Edits to a nanobody against a clostridial SCP2 domain protein

The target is an SCP2 sterol-binding domain-containing protein from Clostridia.

Target sequence: MTYEQVVAKVKAKFADADASSIEGTQAIQINLEGKNVEGIFYIEAKDGKVNVEPYDYHDNWATVTIAPTNLLKILDGKLDPAAAYAADKVVINGSADAVMRILKLAK

Starting nanobody, numbered sequentially rather than by an antibody scheme: QVQLQESGGGLVQAGGSLRLSCAASGTLSNILFMGWYRQAPGKEREFVATIFSGGSIFYADSVKGRFTISRDNAKNTVYLQMNSLKPEDTAVYYCAVQRYDSSSRRETKRYWGQGTQVTVSS

In silico complex, binder last:
């Protein structure tokens, strides 16, 4: 699976996400670290919608380092993001609460 | 700032039981989870069990069915009941607390106790 394929899957999981519960603009930076897959993108909750773009984010609430397989399991509802964090399958710098709020918006 | 004090470690024969306790004090608002981790000599610290503020509980596969985490919210204390102990469970057991701050963009650090030694002899 390529970086571009991972980002496309992530975009699909947030395409119909409802971010109306998020106050203001909140974003997390994703740093993918996997065998043969590395790269960055951000997930931004703004104006009731979620934007996923393959760029650095200024003023993100957290930076998340995660393997692509674990990220996709979380977005598919097969791995609880809080449990993954407690088990060190996800490295978070910044607001862990923001990470949980944003990742749980996935459909 | 959070202070954590573990107790209950010791030497036990394989198949035996121990109960670990971890009392938390200090700034205890905004706790995401409390949990147990362990580190065997020459190995990295590994996840054992957590209990989240909402009540959700998670275990490492290696301890499922043998270990039980529980919490006394009134005392800010988390427990680890360890049954059917194996020599492979020998490690220093660390209590941890993860705080968060929803009004800040910065995560509060994960706080750790000094550890309690558990030694399981055959």
């Amino acid at each position: 699976m390529t970086y571009e394929q991972v980002v496309a899957k992530v975009k699909a999981k947030f395409a119909d996400a409802d971010a109306s519960s998020i106050e203001g603009t909140q974003a997390i930076q994703i740093n993918l670290e996997g065998k043969n897959v590395e790269g960055i993108f951000y997930i931004e909750a703004k104006d009731g919608k979620v934007n996923v773009e393959p760029y650095d984010y200024h003023d993100n609430w957290a930076t998340v380092t995660i393997a692509p397989t674990n990220l996709l399991k979380i977005l598919d509802g097969k791995l609880d993001p809080a449990a993954a964090y407690a088990a060190d399958k996800v490295v978070i710098n910044g607001s862990a609460d923001a990470v949980m709020r944003i990742l749980k918006l996935a459909k | 700032q959070v202070q954590l004090q573990e107790s209950g470690g010791g030497l036990v024969q394989a198949g035996g039981s121990l109960r670990l306790s971890c009392a938390a004090s200090g700034t205890l608002s905004n706790i995401l989870f409390m949990g147990w981790y362990r580190q065997a000599p020459g190995k990295e610290r590994e996840f054992v069990a957590t209990i989240f503020s909402g009540g959700s509980i998670f275990y490492a596969d290696s301890v499922k069915g043998r270990f039980t985490i529980s919490r006394d919210n009134a005392k800010n204390t988390v427990y680890l009941q360890m049954n059917s102990l194996k020599p492979e469970d020998t490690a220093v057991y660390y209590c941890a607390v993860q705080r968060y701050d929803s009004s800040s963009r910065r995560e509060t650090k994960r706080y750790w106790g000094q550890g309690t030694q558990v030694t399981v002899s055959s």

Every structure and effect described here comes from computational prediction, not from measurement.

The first trial, Arg110Tyr, is predicted to weaken binding greatly. In the starting design this CDR3 arginine forms a salt bridge with target Asp88 and a hydrogen bond to the backbone of target Tyr85. Tyrosine has no positive charge to offer the aspartate, which may be why the variant finds no reliable placement. The starting sequence remains the working design.

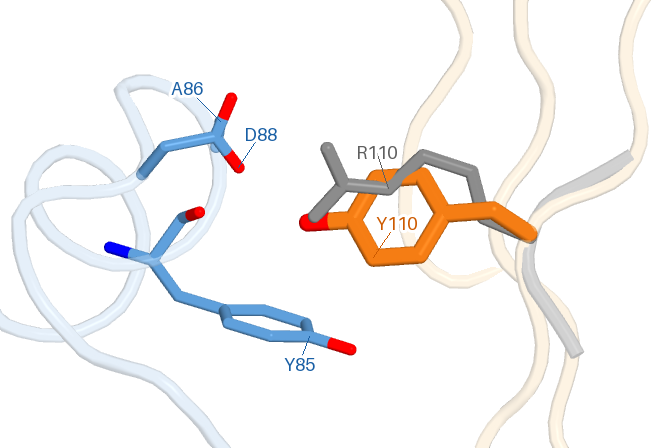
Arg110Tyr laid onto the earlier pose near target Tyr85, Ala86 and Asp88, with the old side chain gray, the new one orange and target residues blue. In every panel, a dashed line is a polar contact in that particular model; the text counts only contacts that most of the models share.

Trial 2 combines Phe52Tyr with Ser102Arg, and the calculation disfavors the pair. Phe52, in CDR2, lies against Ala82, Ala83 and Ala86 of a target helix, while Ser102, in CDR3, only grazes target Asp97 and Arg101. The variant's pose is uncertain. A hydroxyl among the alanines or a positive charge near Arg101 could each be costly, and both edits are dropped.

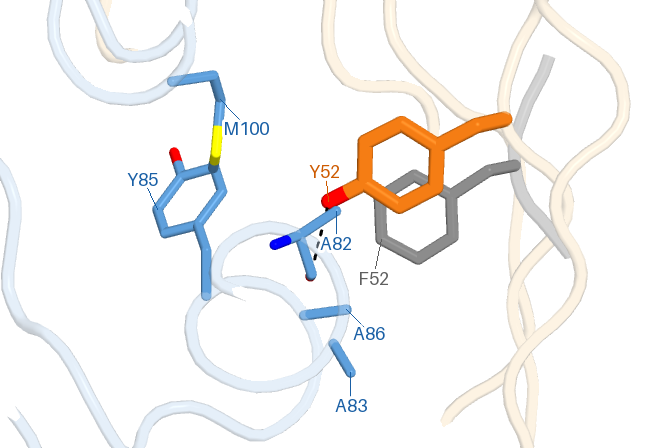
Phe52Tyr with target Ala82, Ala83, Tyr85, Ala86 and Met100.

Glu107Gly, in trial 3, is predicted to destabilize the complex severely. This CDR3 glutamate hydrogen-bonds to target Tyr85 and rests on target Gly94, with which it also shares a main-chain hydrogen bond. Glycine could keep that last bond in principle, but it removes the side chain and probably loosens the loop. No dependable pose emerges, and Glu107 stays.

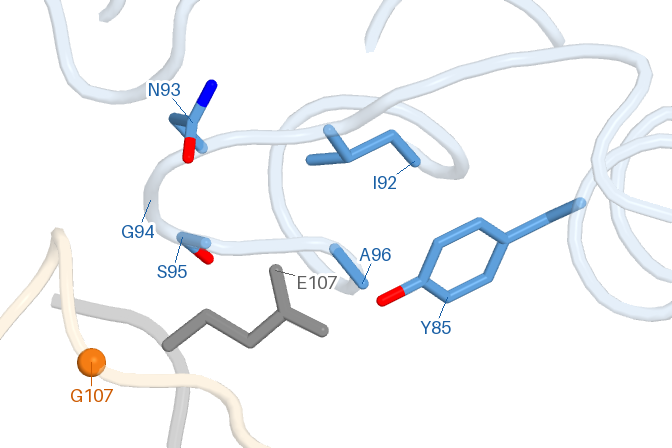
Glu107Gly with target Tyr85 and the stretch from Ile92 to Ala96.

In trial 4, Phe58Thr is strongly disfavored by the calculation. The CDR2 phenylalanine covers target Asp80 and Ala83, around the start of the alanine-rich helix. A short, branched threonine probably cannot span that surface, and the model no longer docks the nanobody convincingly. The edit is discarded.

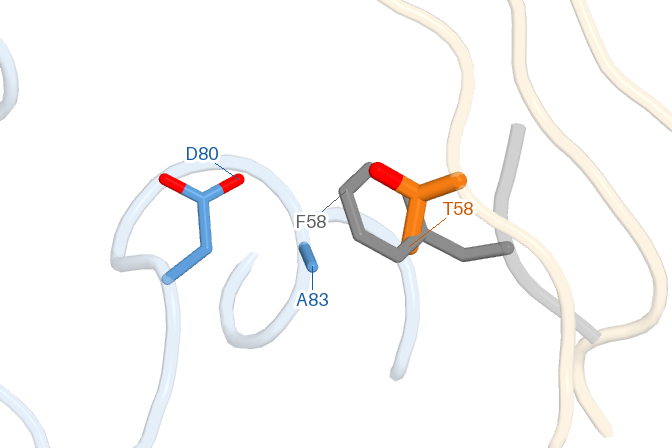
Phe58Thr with target Asp80 and Ala83.

Trial 5 makes Ser104Trp and Arg110Asp together, with a large predicted weakening of binding. Ser104 of CDR3 only brushes target Trp61 and Ser95, whereas Arg110 holds the salt bridge to target Asp88. The variant has no trustworthy pose. Setting one aspartate against another is an obvious suspect, although the bulky tryptophan could contribute too. Neither edit is kept.

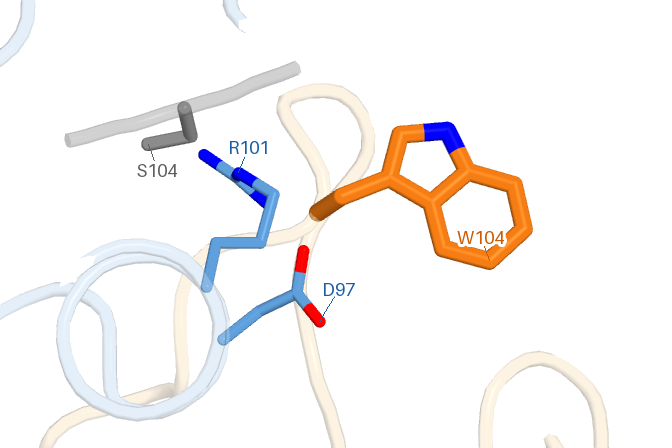
Ser104Trp laid onto the earlier pose, with target Asp97 and Arg101.

The calculation heavily disfavors Phe33Leu in trial 6. Phe33, in CDR1, sits against target Tyr85 and Ala86. Leucine is still hydrophobic, yet the binding mode becomes uncertain, which suggests that the size and flat face of the ring matter here. Phenylalanine is retained.

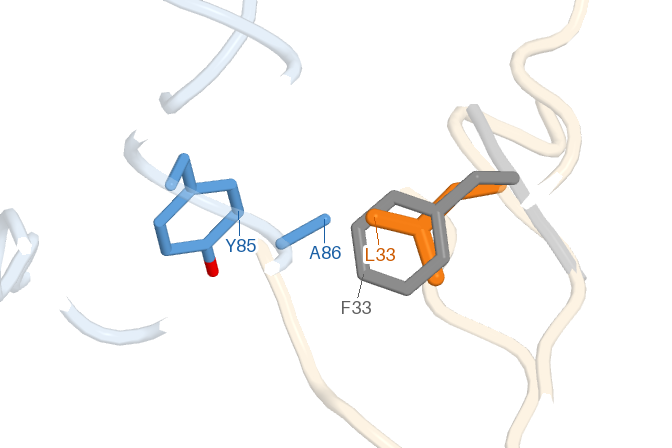
Phe33Leu laid onto the earlier pose, with target Tyr85 and Ala86.

Trial 7 brings Phe52Leu, which is predicted to strengthen binding. Where the CDR2 ring touched target Ala82, Ala83 and Ala86, the leucine touches only Ala82. Lost contacts do not explain a gain, though a smaller nonpolar side chain may let the surrounding residues settle more comfortably on the helix. This variant becomes the working design.

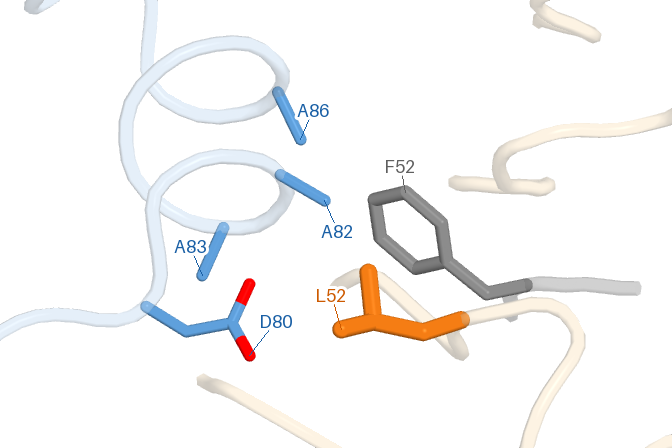
Phe52Leu with target Asp80, Ala82, Ala83 and Ala86.

Ser102Leu, in trial 8, leaves predicted binding essentially unchanged. The CDR3 serine skims target Trp61, Asp97 and Arg101, and leucine makes similarly faint contact with the latter two, while the nanobody's Thr108 loses its contact with target Ala96. There seems to be no hydrophobic pocket here to fill, and the edit is not adopted.

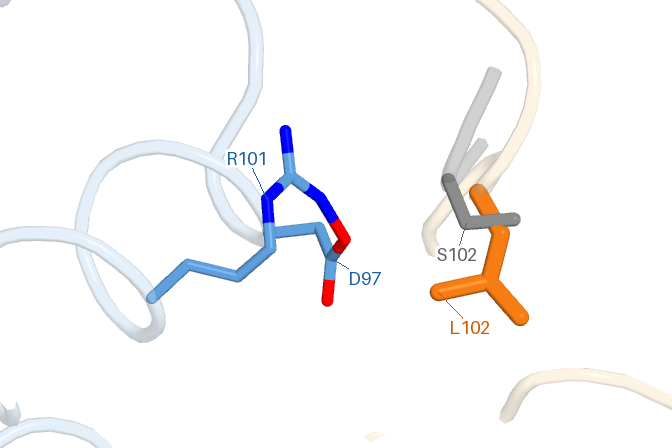
Ser102Leu with target Asp97 and Arg101.

Trial 9 pairs Thr108Tyr with Arg110Tyr and is predicted to destabilize the complex greatly. In the working design, Thr108 of CDR3 makes a main-chain hydrogen bond with target Gly94 and lies against Ser95 and Ala96, and Arg110 pairs with target Asp88. The variant cannot be placed with confidence. Arg110Tyr was already very costly alone, so this says little about Thr108Tyr. Both are set aside.

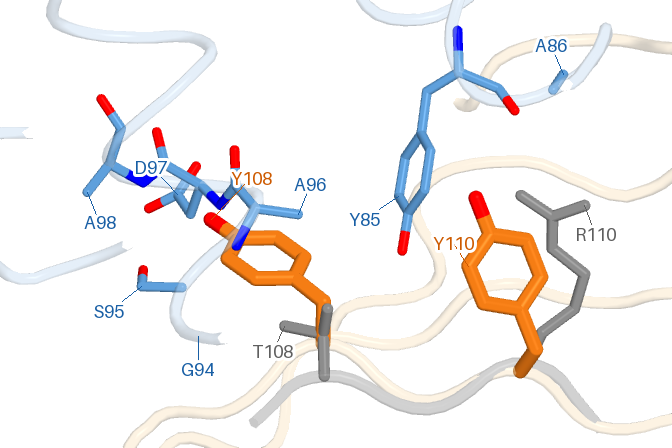
Thr108Tyr and Arg110Tyr laid onto the earlier pose, with target Tyr85, Ala86 and Gly94 through Ala98.

The calculation is indifferent to Ser102Gln in trial 10. The serine's light contacts with target Trp61, Asp97 and Arg101 disappear, and glutamine finds no lasting partner. As with leucine, this points to a position at the rim of the interface. The working design keeps serine.

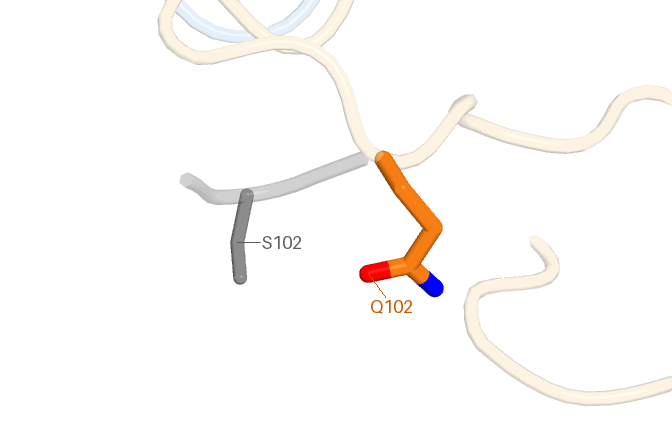
Ser102Gln, with the old binder laid onto the new pose and no target residue close enough to draw.

Leu32Ile and Phe33Tyr, made together in trial 11, are predicted to weaken binding sharply. These CDR1 neighbors both press on target Tyr85, with Leu32 also reaching target Met100 and Phe33 reaching Ala86. The edits only move a branch point and add a hydroxyl, yet no convincing pose survives. The fit is probably tight, but either edit could be responsible, and neither goes forward.

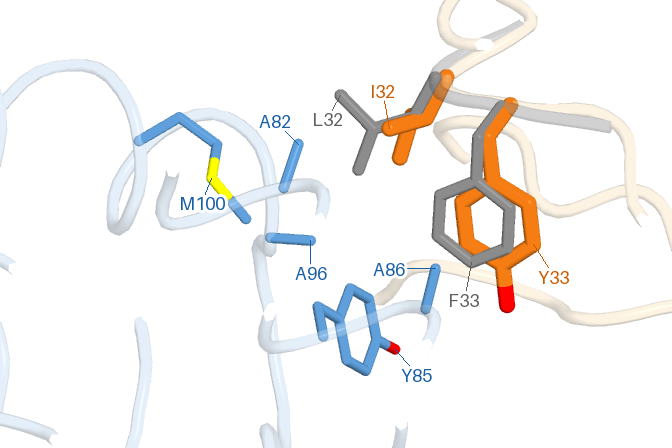
Leu32Ile and Phe33Tyr laid onto the earlier pose, with target Ala82, Tyr85, Ala86, Ala96 and Met100.

In trial 12, Phe58Tyr is favored by the calculation. Phenylalanine lay on target Asp80 and Ala83, and tyrosine keeps the Ala83 contact with no new hydrogen bond, so the contacts leave the gain unexplained. Unlike threonine, it preserves the ring, and its hydroxyl may suit this partly polar edge. Tyr58 joins Leu52 in the working design.

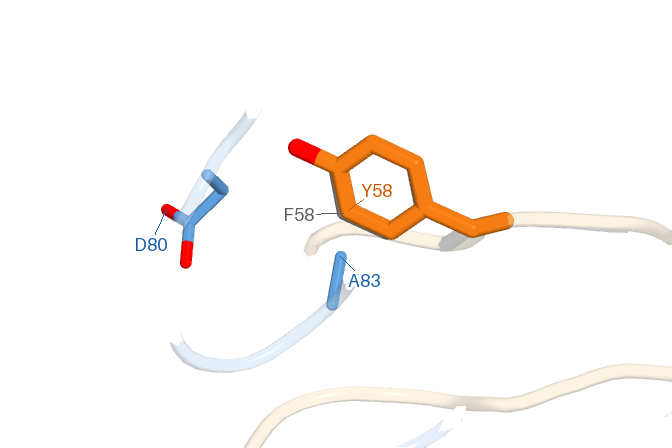
Phe58Tyr with target Asp80 and Ala83.

Trial 13, Asp101Thr, is predicted to destabilize the complex. Neither side chain makes persistent contact with the target from this CDR3 position, but other nanobody residues shift. Arg105 loses its salt bridge and backbone hydrogen bond to target Asp59, along with its contact with Trp61. Tyr58 gains contact with target Leu79 and a hydrogen bond to Lys89, and Tyr100 reaches target Ala96, evidently without compensating. Asp101 may help shape the loop that presents Arg105, and it stays.

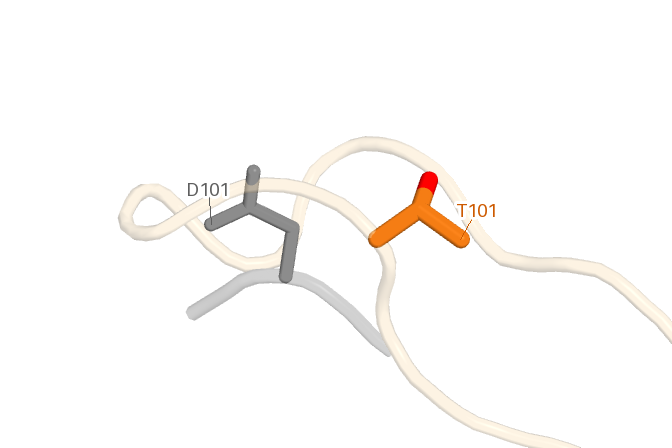
Asp101Thr, with the old binder laid onto the new pose and no target residue near enough to show.

With Arg110Trp in trial 14, predicted binding weakens drastically. The salt bridge to target Asp88 is no longer possible, the hydrogen bond to the Tyr85 backbone loses its arginine donor, and the pose is unresolved. Tryptophan, tyrosine and aspartate all lack the long, positively charged side chain that this site appears to need. Arg110 remains.

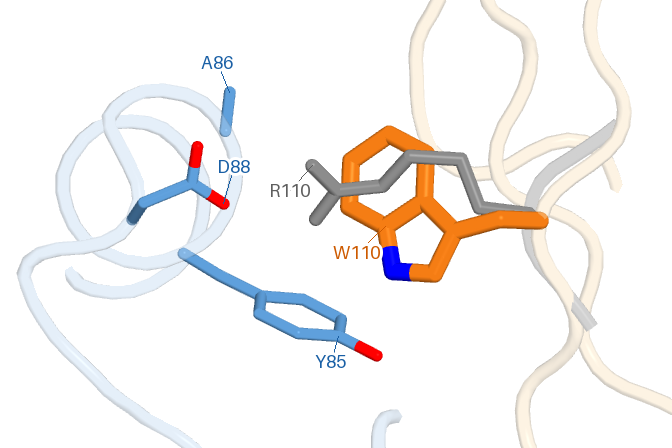
Arg110Trp laid onto the earlier pose, with target Tyr85, Ala86 and Asp88.

Trial 15 combines Tyr100Ile and Thr108Tyr, both in CDR3, and is predicted to stabilize the complex. Tyr100 touched only target Asp97, whereas isoleucine lies against both Ala96 and Asp97 in that helix. Thr108 by now only grazes target Gly94, and its replacement makes no sustained contact, while the neighboring Glu107 gains contact with target Asn93. A snugger fit at position 100 and a repositioned loop are both plausible, so the credit cannot be divided. Both edits enter the working design.

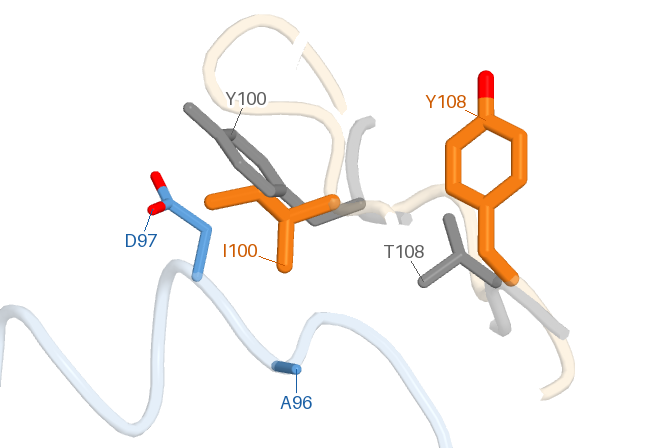
Tyr100Ile and Thr108Tyr with target Ala96 and Asp97.

Gln98Glu, in trial 16, is strongly disfavored by the calculation. Like the CDR3 glutamine, glutamate hydrogen-bonds to target Tyr85 and lies against it, so the local contacts do not explain the result. Elsewhere, the nanobody's Leu32 comes away from target Tyr85 and Met100, and Ile100 from target Asp97. Its Arg106 gains a salt bridge and packing with Asp97, and Arg105 a backbone hydrogen bond to target Ser95. A negative charge beside the hydrophobic contacts may unsettle them, and Gln98 is kept.

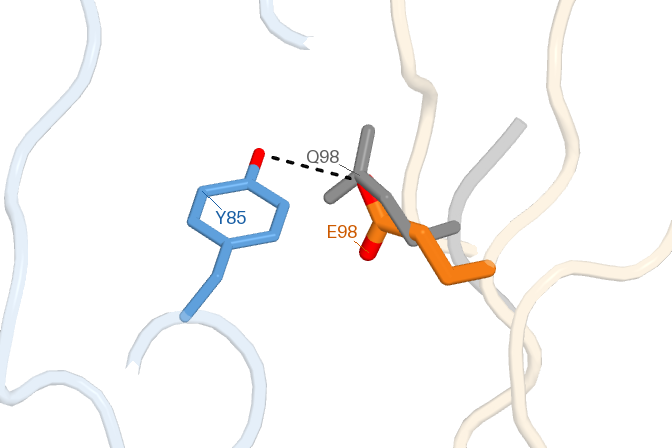
Gln98Glu with target Tyr85.

In trial 17, Tyr108Ser is predicted to weaken binding. The tyrosine has no regular partner, whereas serine hydrogen-bonds to the backbone at target Gly94 and Ala96 and touches Ala96, and the nanobody's Arg105 gains a bond to the backbone of target Asn60. However, Gln98 loses its hydrogen bond to target Tyr85, and Glu107 loses both its bond to Gly94 and its contact with Asn93. Tyr108 stays, and probably helps indirectly by keeping those residues in position.

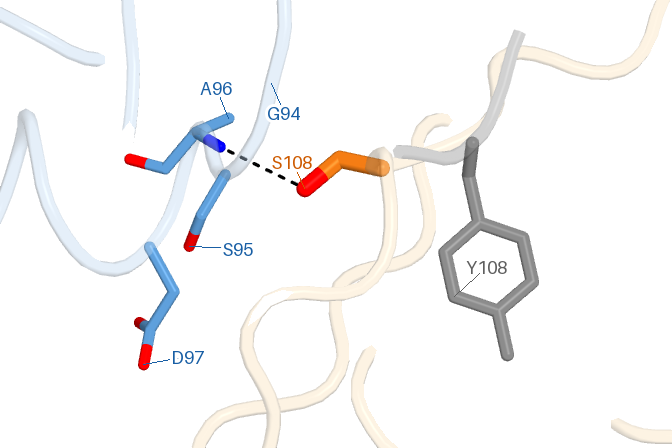
Tyr108Ser with target Gly94, Ser95, Ala96 and Asp97.

Leu52Arg and Arg105Leu together, in trial 18, are predicted to destabilize the complex severely. Leu52 at this stage rests on target Asp80 and Ala82. Arg105 lies on target Trp61 and engages Asp59 through a salt bridge and a backbone hydrogen bond. The edits put a long, charged side chain at a packing site and remove an ion pair, and either might account for the unreliable pose. Both are rejected.

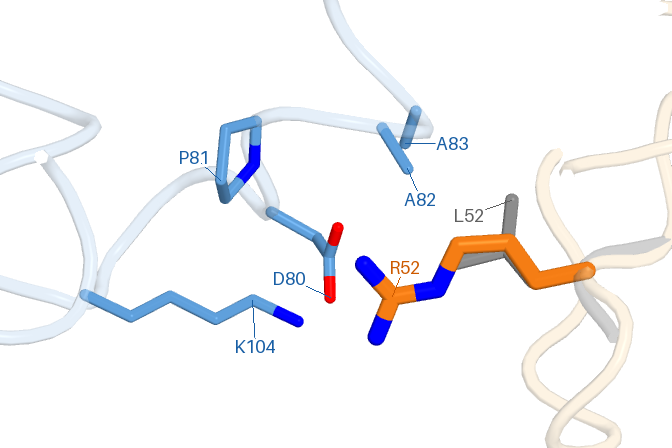
Leu52Arg laid onto the earlier pose, with target Asp80, Pro81, Ala82, Ala83 and Lys104.

The calculation strongly disfavors Glu107Thr in trial 19. Glutamate lies along target Asn93 and Gly94 and hydrogen-bonds to the Gly94 backbone, while threonine holds no stable contact at all. Together with the glycine result, this suggests that the position needs a longer side chain to sit along the end of the target's strand. The edit is not taken up.

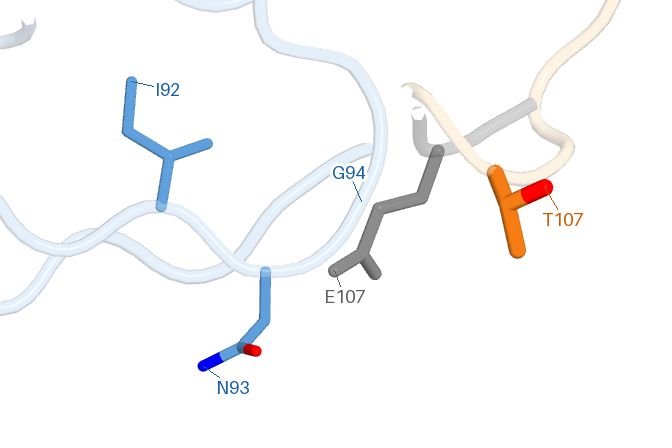
Glu107Thr with target Ile92, Asn93 and Gly94.

The best design overall is the one from trial 15, carrying Phe52Leu, Phe58Tyr, Tyr100Ile and Thr108Tyr. It is predicted to bind far more strongly than the starting nanobody, and its interface is modelled with confidence.

Final sequence: QVQLQESGGGLVQAGGSLRLSCAASGTLSNILFMGWYRQAPGKEREFVATILSGGSIYYADSVKGRFTISRDNAKNTVYLQMNSLKPEDTAVYYCAVQRIDSSSRREYKRYWGQGTQVTVSS

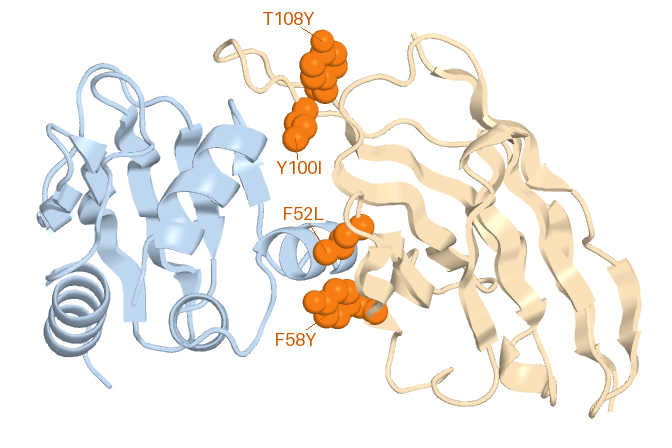
The whole final complex, with the target pale blue, the binder pale orange and the side chains that differ from the start as orange spheres.

The predictions favor a binder that covers the target helix from Ala82 to Ala87 with closely fitted, mostly nonpolar side chains. Around target Tyr85, that means the nanobody's Leu32, Phe33 and an uncharged, hydrogen-bonding Gln98. Toward target Asp80, Ala82 and Ala83, leucine is preferred to phenylalanine at binder position 52, while position 58 wants an aromatic ring, with tyrosine the best tried. The nanobody's Tyr37, Phe47 and Thr50 also meet target Ala86, but are untested.

Around this patch, the predictions favor CDR3 keeping Arg110 for target Asp88, Glu107 along target Asn93 and Gly94, and probably Arg105 for target Asp59 and Trp61. Ile100, against target Ala96 and Asp97, is favored in combination with Tyr108. Asp101 and Tyr108 appear worth keeping despite their lack of direct contact, while position 102 accepts leucine or glutamine without gain. The changes to avoid are removing the positive charge at binder position 110, adding a negative one at 98, and shrinking the side chains at 33, 58, 107 or 108.